Biochemist: The target is cyclomaltodextrin glucanotransferase from Bacillota, possibly a single domain: MVTFGRTQVATRFFVNNAYTNYGQSLYIVGNIAELGNWNPDKAVGCFFNNTASIANYPTWFYDISLPAGTRIEYKYIKKDAAGNVVWESGSNHVYTTVTNGTGTVVDTW

The starting nanobody, numbered sequentially rather than by an antibody scheme, is: DVQLVESGGGLVQPGGSLRLSCAASESYFGNAPMAWYRQGPGEQRELVAVIAGPTYTQYADSVKGRFTISRDNAKNMVYLLMSNLRPEDTAVYYCNRLNEEPWGQGTQVTVSS

The two are predicted to dock like this:
Amino acid sequence: MVTFGRTQVATRFFVNNAYTNYGQSLYIVGNIAELGNWNPDKAVGCFFNNTASIANYPTWFYDISLPAGTRIEYKYIKKDAAGNVVWESGSNHVYTTVTNGTGTVVDTW
Amino acid sequence: DVQLVESGGGLVQPGGSLRLSCAASESYFGNAPMAWYRQGPGEQRELVAVIAGPTYTQYADSVKGRFTISRDNAKNMVYLLMSNLRPEDTAVYYCNRLNEEPWGQGTQVTVSS
């Protein structure tokens, strides 16, 4: 029996060197619904930067449940309370999620 | 690599309008971020407008209320409608995927009496 839900895998995203102004937070946006379908208003976050055993500013992390075995494209953005968006430089990131277990992605702003 | 061809530039009087077009050979059939940039004489290239997702747009303060970015995914096209043009809008205009290289030849817009 084929279900409508896809197997989900946890993926931990790290973003190094993400310096923010006061009031800005880090988010991820990408080409699947779980990543907001490229709409910054639906970007996923806000990433954490103050977890001593995991990531500290200016390194940020966030755990996202994503469909298994799926190629995604994404960018990081910085957003403030007014909704101003600063887009990451360079080409879109590309990653294929694992088929089981957990994934780890390490990127740099 | 994706090829991007800008067109629609020209000479226009202050207060006039132009619509720029950006044709992409392999632009995504989705809502991937696309942008228009411009480079005036002796200036650095600056971001003018972004379109991302189904409805998200972002504009430089200098063009807000005068320029409109849009796209037609079926035709693989991105547009920049420029209204109420000013001499300071004179520049070569480029389109590209947001924050990516390389650049096309661009299309020249000249706003002059």

Where do they meet?

Structural biologist: Around the target's W38 and W87. Binder P33 touches both, A32 rests on W38, and A52 and L98 lie against W87. Binder Q58 hydrogen-bonds to target W87 and the V85 backbone, while CDR3 follows the target's E88–N92 loop. All structures and binding effects here are computed and would need checking by experiment.

Biochemist: What does the first step, Y28L/A52L/G53A/N99T, do?

Structural biologist: It scores far below the start, with no reliable pose. Larger side chains at 52 and 53 may crowd the target's tryptophans, but no single swap can be blamed.

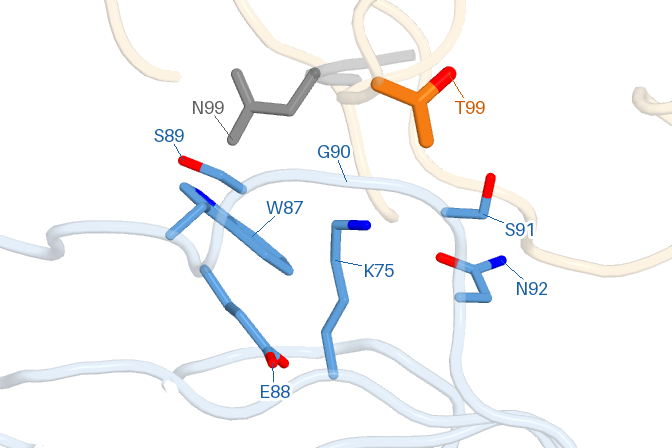
N99T overlaid on the earlier pose near target E88–N92, with the old side chain gray, the new orange and the target blue. The close-ups each come from a single predicted structure, whose polar contacts are dashed; the text follows the consensus of the predictions, so the two can differ.

Biochemist: And A32E/P33G, in CDR1?

Structural biologist: Binding is much less likely, by the model, and the pose is uncertain. Glycine removes the ring touching both target tryptophans and probably loosens the loop.

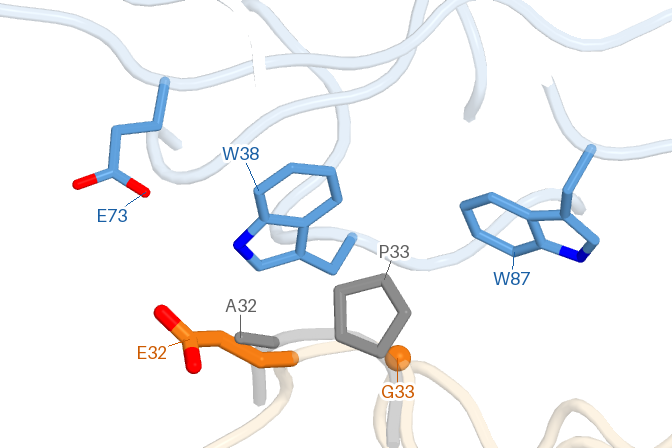
A32E/P33G beside target W38, E73 and W87.

Biochemist: What about G30R/M34I/P54D/T55D?

Structural biologist: That is predicted to be harmful. Binder positions 30 and 34 make no lasting contact either way. Position 54 loses its light touch on target N37 and N39, and binder Y56 leaves target V85, though a hydrogen bond to target W38 appears.

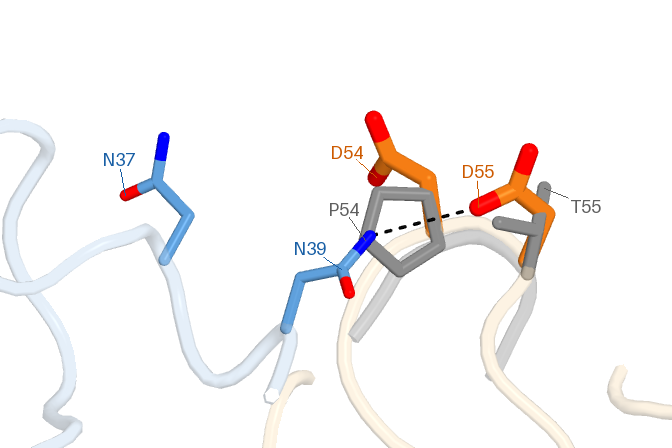
P54D/T55D near target N37 and N39.

Biochemist: How does Y28G/N31M/G53S/L98Y fare?

Structural biologist: It scores far below the start and cannot be placed confidently. Tyrosine may fit poorly where leucine meets target W87, though the other swaps could matter too.

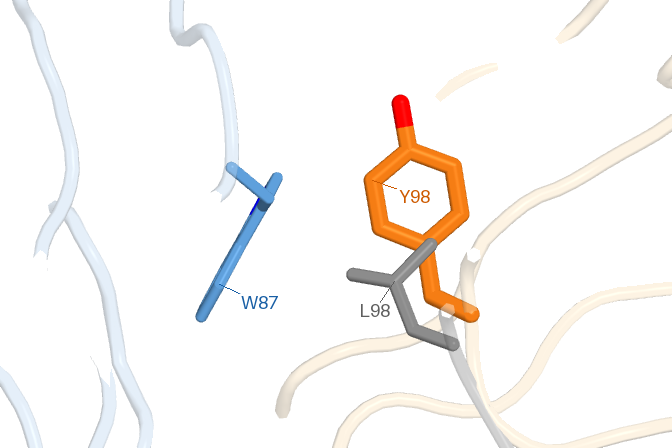
L98Y beside target W87.

Biochemist: And A32Q/N99G?

Structural biologist: This scores above the start and becomes the best design so far. Binder Q32 still packs against target W38, and its amide reaches target N92. Glycine gives up asparagine's hydrogen bonds, but binder P33 and L98 now meet target K75, and binder N31 meets target W38. CDR3 may settle differently, though either swap could explain the gain.

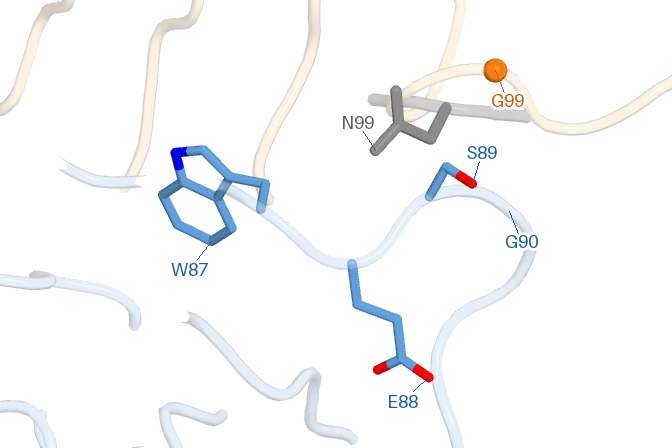
N99G beside target W87–G90.

Biochemist: Building on that, what about N31W/A52R/Q58I/G99N?

Structural biologist: It is predicted to be very harmful, leaving no dependable pose. Isoleucine cannot make Q58's side-chain hydrogen bonds, and arginine puts bulk and charge against target W87.

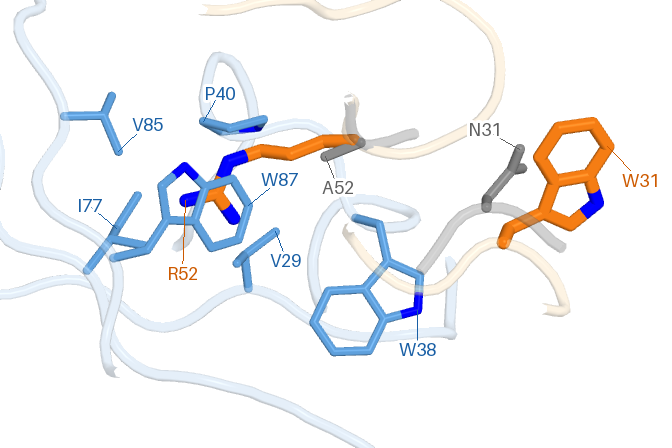
N31W/A52R overlaid on the earlier pose near target W38, P40 and W87.

Biochemist: And two arginines, G53R/G99R?

Structural biologist: By the model, that is far less likely to bind. No clear pose emerges, but both glycines lie close to target loops, where arginine may lack room.

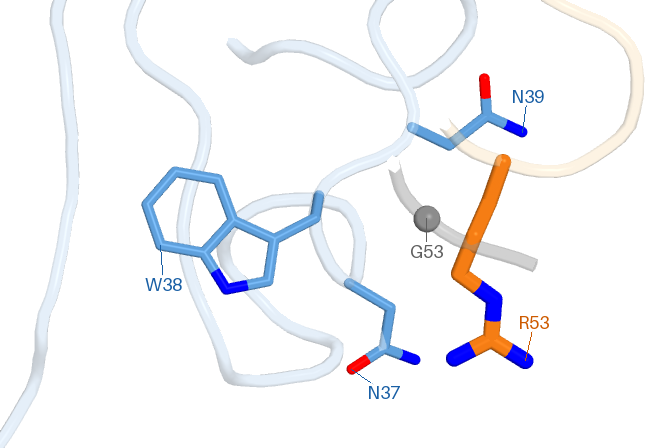
G53R beside target N37, W38 and N39.

Biochemist: What happens with N31M/V50D?

Structural biologist: The pair is predicted to destabilize the complex greatly, and placement is unreliable. Binder V50 lies against target W87, and burying a carboxylate there would probably be costly.

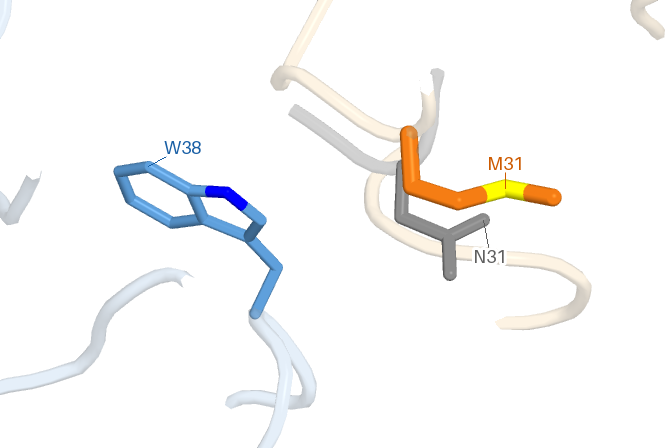
N31M overlaid on the earlier pose beside target W38.

Biochemist: And Y56V/R97N/L98N/E100N?

Structural biologist: It scores far below the best design so far, without a trustworthy pose. Binder Y56 and L98 both cover target W87, so smaller or polar replacements plausibly erode that packing.

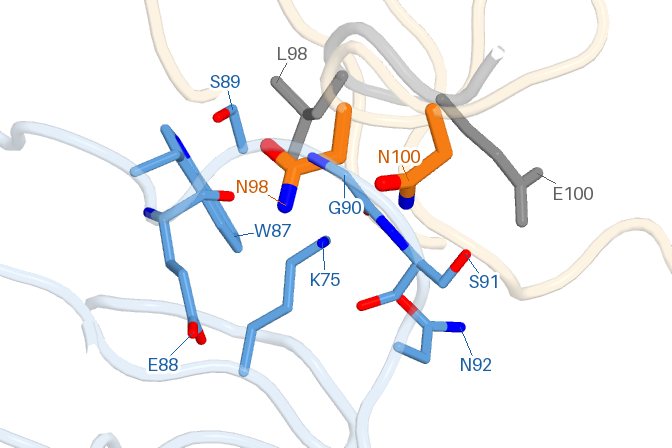
L98N/E100N overlaid on the earlier pose near target K75 and W87–N92.

Biochemist: What of G53P/R97Y/L98I/G99S?

Structural biologist: Also very harmful in the prediction, with the pose unresolved. Proline restricts the CDR2 backbone, and isoleucine branches differently from the leucine contacting target K75 and W87. Either might contribute.

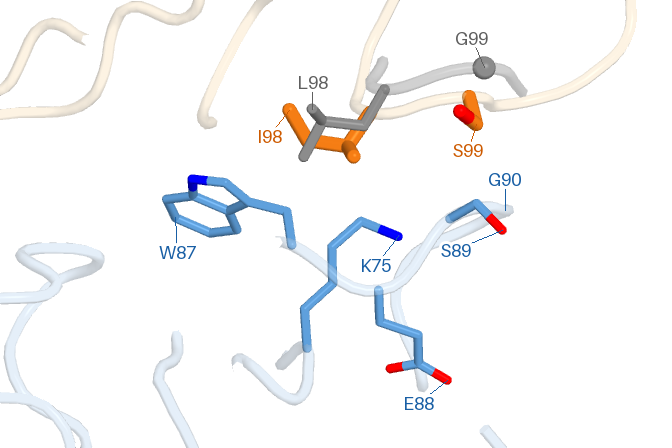
L98I/G99S near target K75, W87 and G90.

Biochemist: And V50W/A52W?

Structural biologist: The model makes binding much less likely and offers no firm pose. Both small residues already touch target W87, so two indoles probably overfill the space.

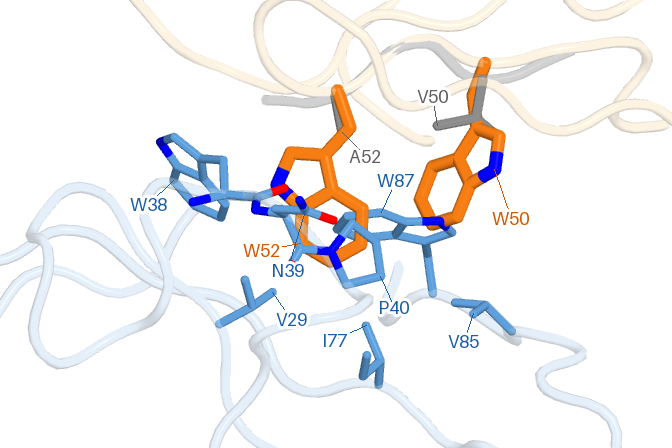
V50W/A52W overlaid on the earlier pose near target W38, P40 and W87.

Biochemist: How about N31I/Q58R/G99S/E100M?

Structural biologist: That scores far below the best design so far. Binder R58 gains a salt bridge to target D41 but loses the hydrogen bonds to V85 and W87. Methionine keeps the packing on target G90 and S91 without the hydrogen bond. The new charge pair apparently cannot compensate.

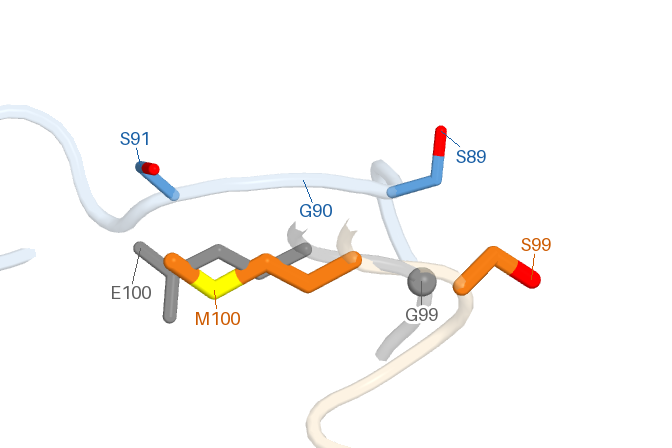
G99S/E100M beside target S89, G90 and S91.

Biochemist: And Y56F/G99D?

Structural biologist: It is predicted to be harmless but no better, so it isn't kept. Phenylalanine stays on target P40 and trades W87 for V85, while aspartate meets target S89. Binder Q58 loses its bond to target W87, so gains and losses may cancel.

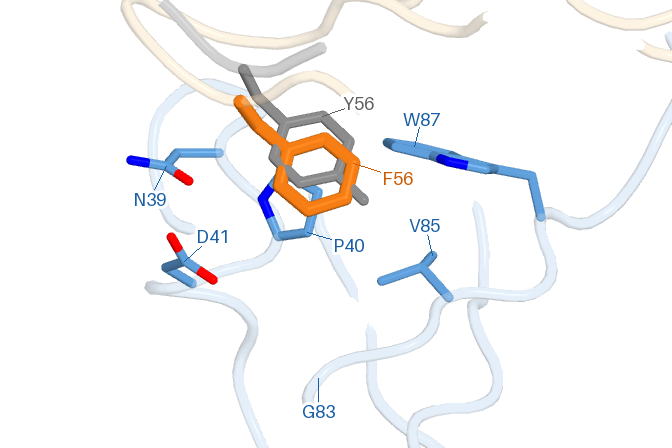
Y56F near target P40, V85 and W87.

Biochemist: What does Y28F/P54D do?

Structural biologist: It is predicted to be helpful and becomes the best design so far. Neither new residue touches the target consistently, so their contacts don't explain the gain. P54D also appeared in an earlier losing step, with different partners.

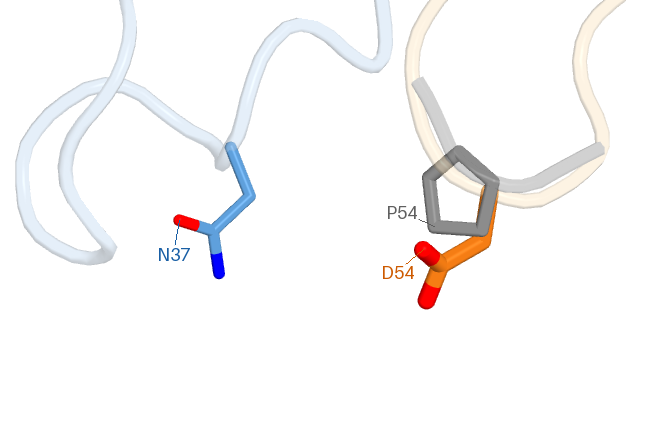
P54D near target N37.

Biochemist: From there, Q58E/L98P?

Structural biologist: Strong destabilization is predicted. Glutamate loses glutamine's hydrogen bonds to target V85 and W87. Proline retains contact with target W87 and G90 but leaves K75, and binder Y56 comes off W87. A new bond from binder T55 to target N39 seems insufficient.

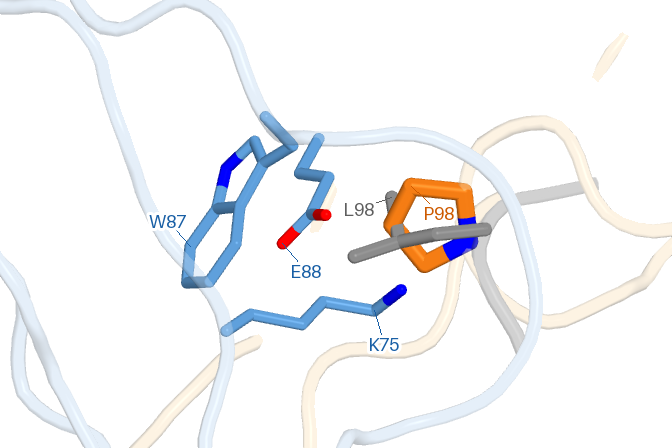
L98P beside target K75, W87 and E88.

Biochemist: And N31F/Y56P/R97S/E100Y?

Structural biologist: It is far less likely to bind, by the model, with no settled pose. Losing the aromatic ring against target P40 and W87 may hurt, as may replacing the glutamate bonded to target S91.

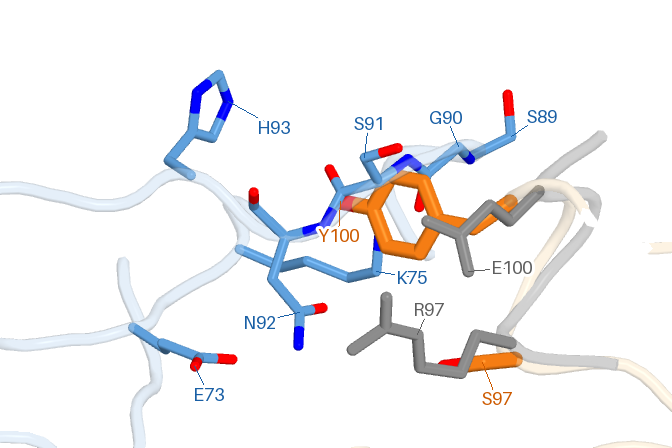
R97S/E100Y overlaid on the earlier pose near target E73, G90, S91 and N92.

Biochemist: What about G53A/G99P?

Structural biologist: It scores far below the best design so far. Binder G53 has a backbone hydrogen bond to target W38, which alanine exchanges for packing on N39. Proline gains contacts with target S89 and G90, but packing elsewhere on W38, K75 and W87 diminishes, suggesting the stiffer loops fit less well.

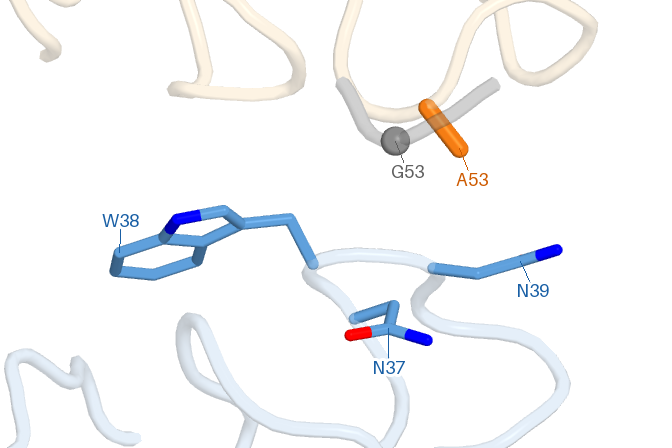
G53A beside target N37, W38 and N39.

Biochemist: And Q32N/M34W/D54E/T55D?

Structural biologist: This is predicted to stabilize the complex and is kept. Binder E54, one methylene longer than aspartate, forms a salt bridge with target K42 and a hydrogen bond with N39. Binder N32 still bonds to target N92, while binder W34 and D55 make no lasting contact. Some packing on target W38, K75 and W87 goes, though binder N31 gains a hydrogen bond to W38. E54 is a plausible contributor, but no step isolates it.

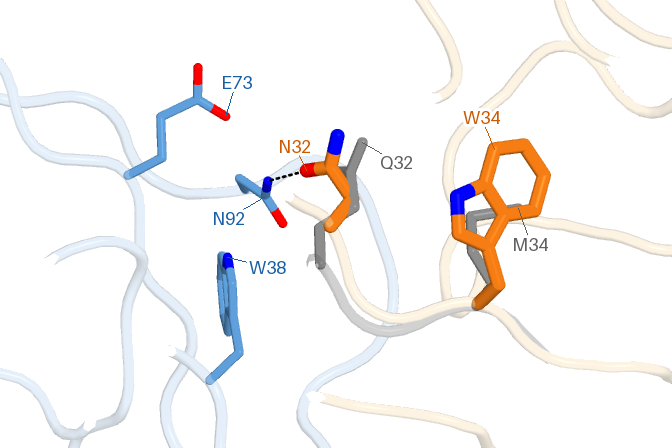
Q32N/M34W near target W38, E73 and N92.

Biochemist: Which design is best overall?

Structural biologist: That one, carrying Y28F/A32N/M34W/P54E/T55D/N99G. It scores far above the start, with a confidently predicted interface: DVQLVESGGGLVQPGGSLRLSCAASESFFGNNPWAWYRQGPGEQRELVAVIAGEDYTQYADSVKGRFTISRDNAKNMVYLLMSNLRPEDTAVYYCNRLGEEPWGQGTQVTVSS

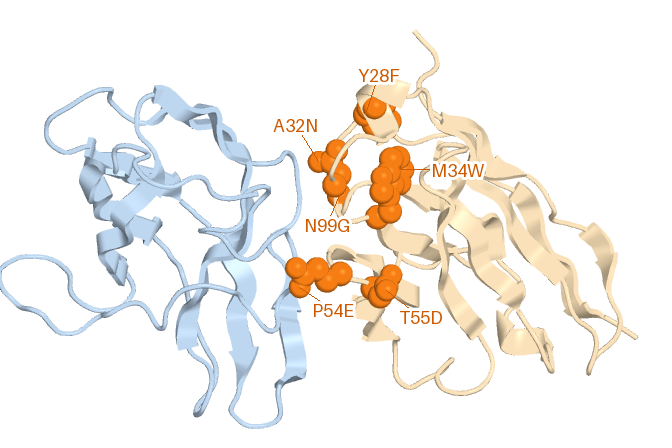
The final complex, with the target pale blue, the binder pale orange and side chains that differ from the start as orange spheres.

Biochemist: So what does this target want from a binder?

Structural biologist: The predictions favor compact nonpolar side chains around target W87: binder P33, V50, A52 and L98, with P33 also covering target W38. They favor glycine at 53, whose backbone bonds to W38, and an aromatic ring at 56 against target P40.

Around that core, they favor polar partners: glutamine at 58 for target V85 and W87, an amide at 32 for target N92, and glutamates at 54 for target N39 and K42 and at 100 beside target S91. Glycine suits 99, though aspartate appears tolerated alongside Y56F.

They disfavor bulk or charge at 50 and 52, and replacing binder P33, G53, Q58 or L98. Because the swaps always come in groups, each of these preferences remains an inference.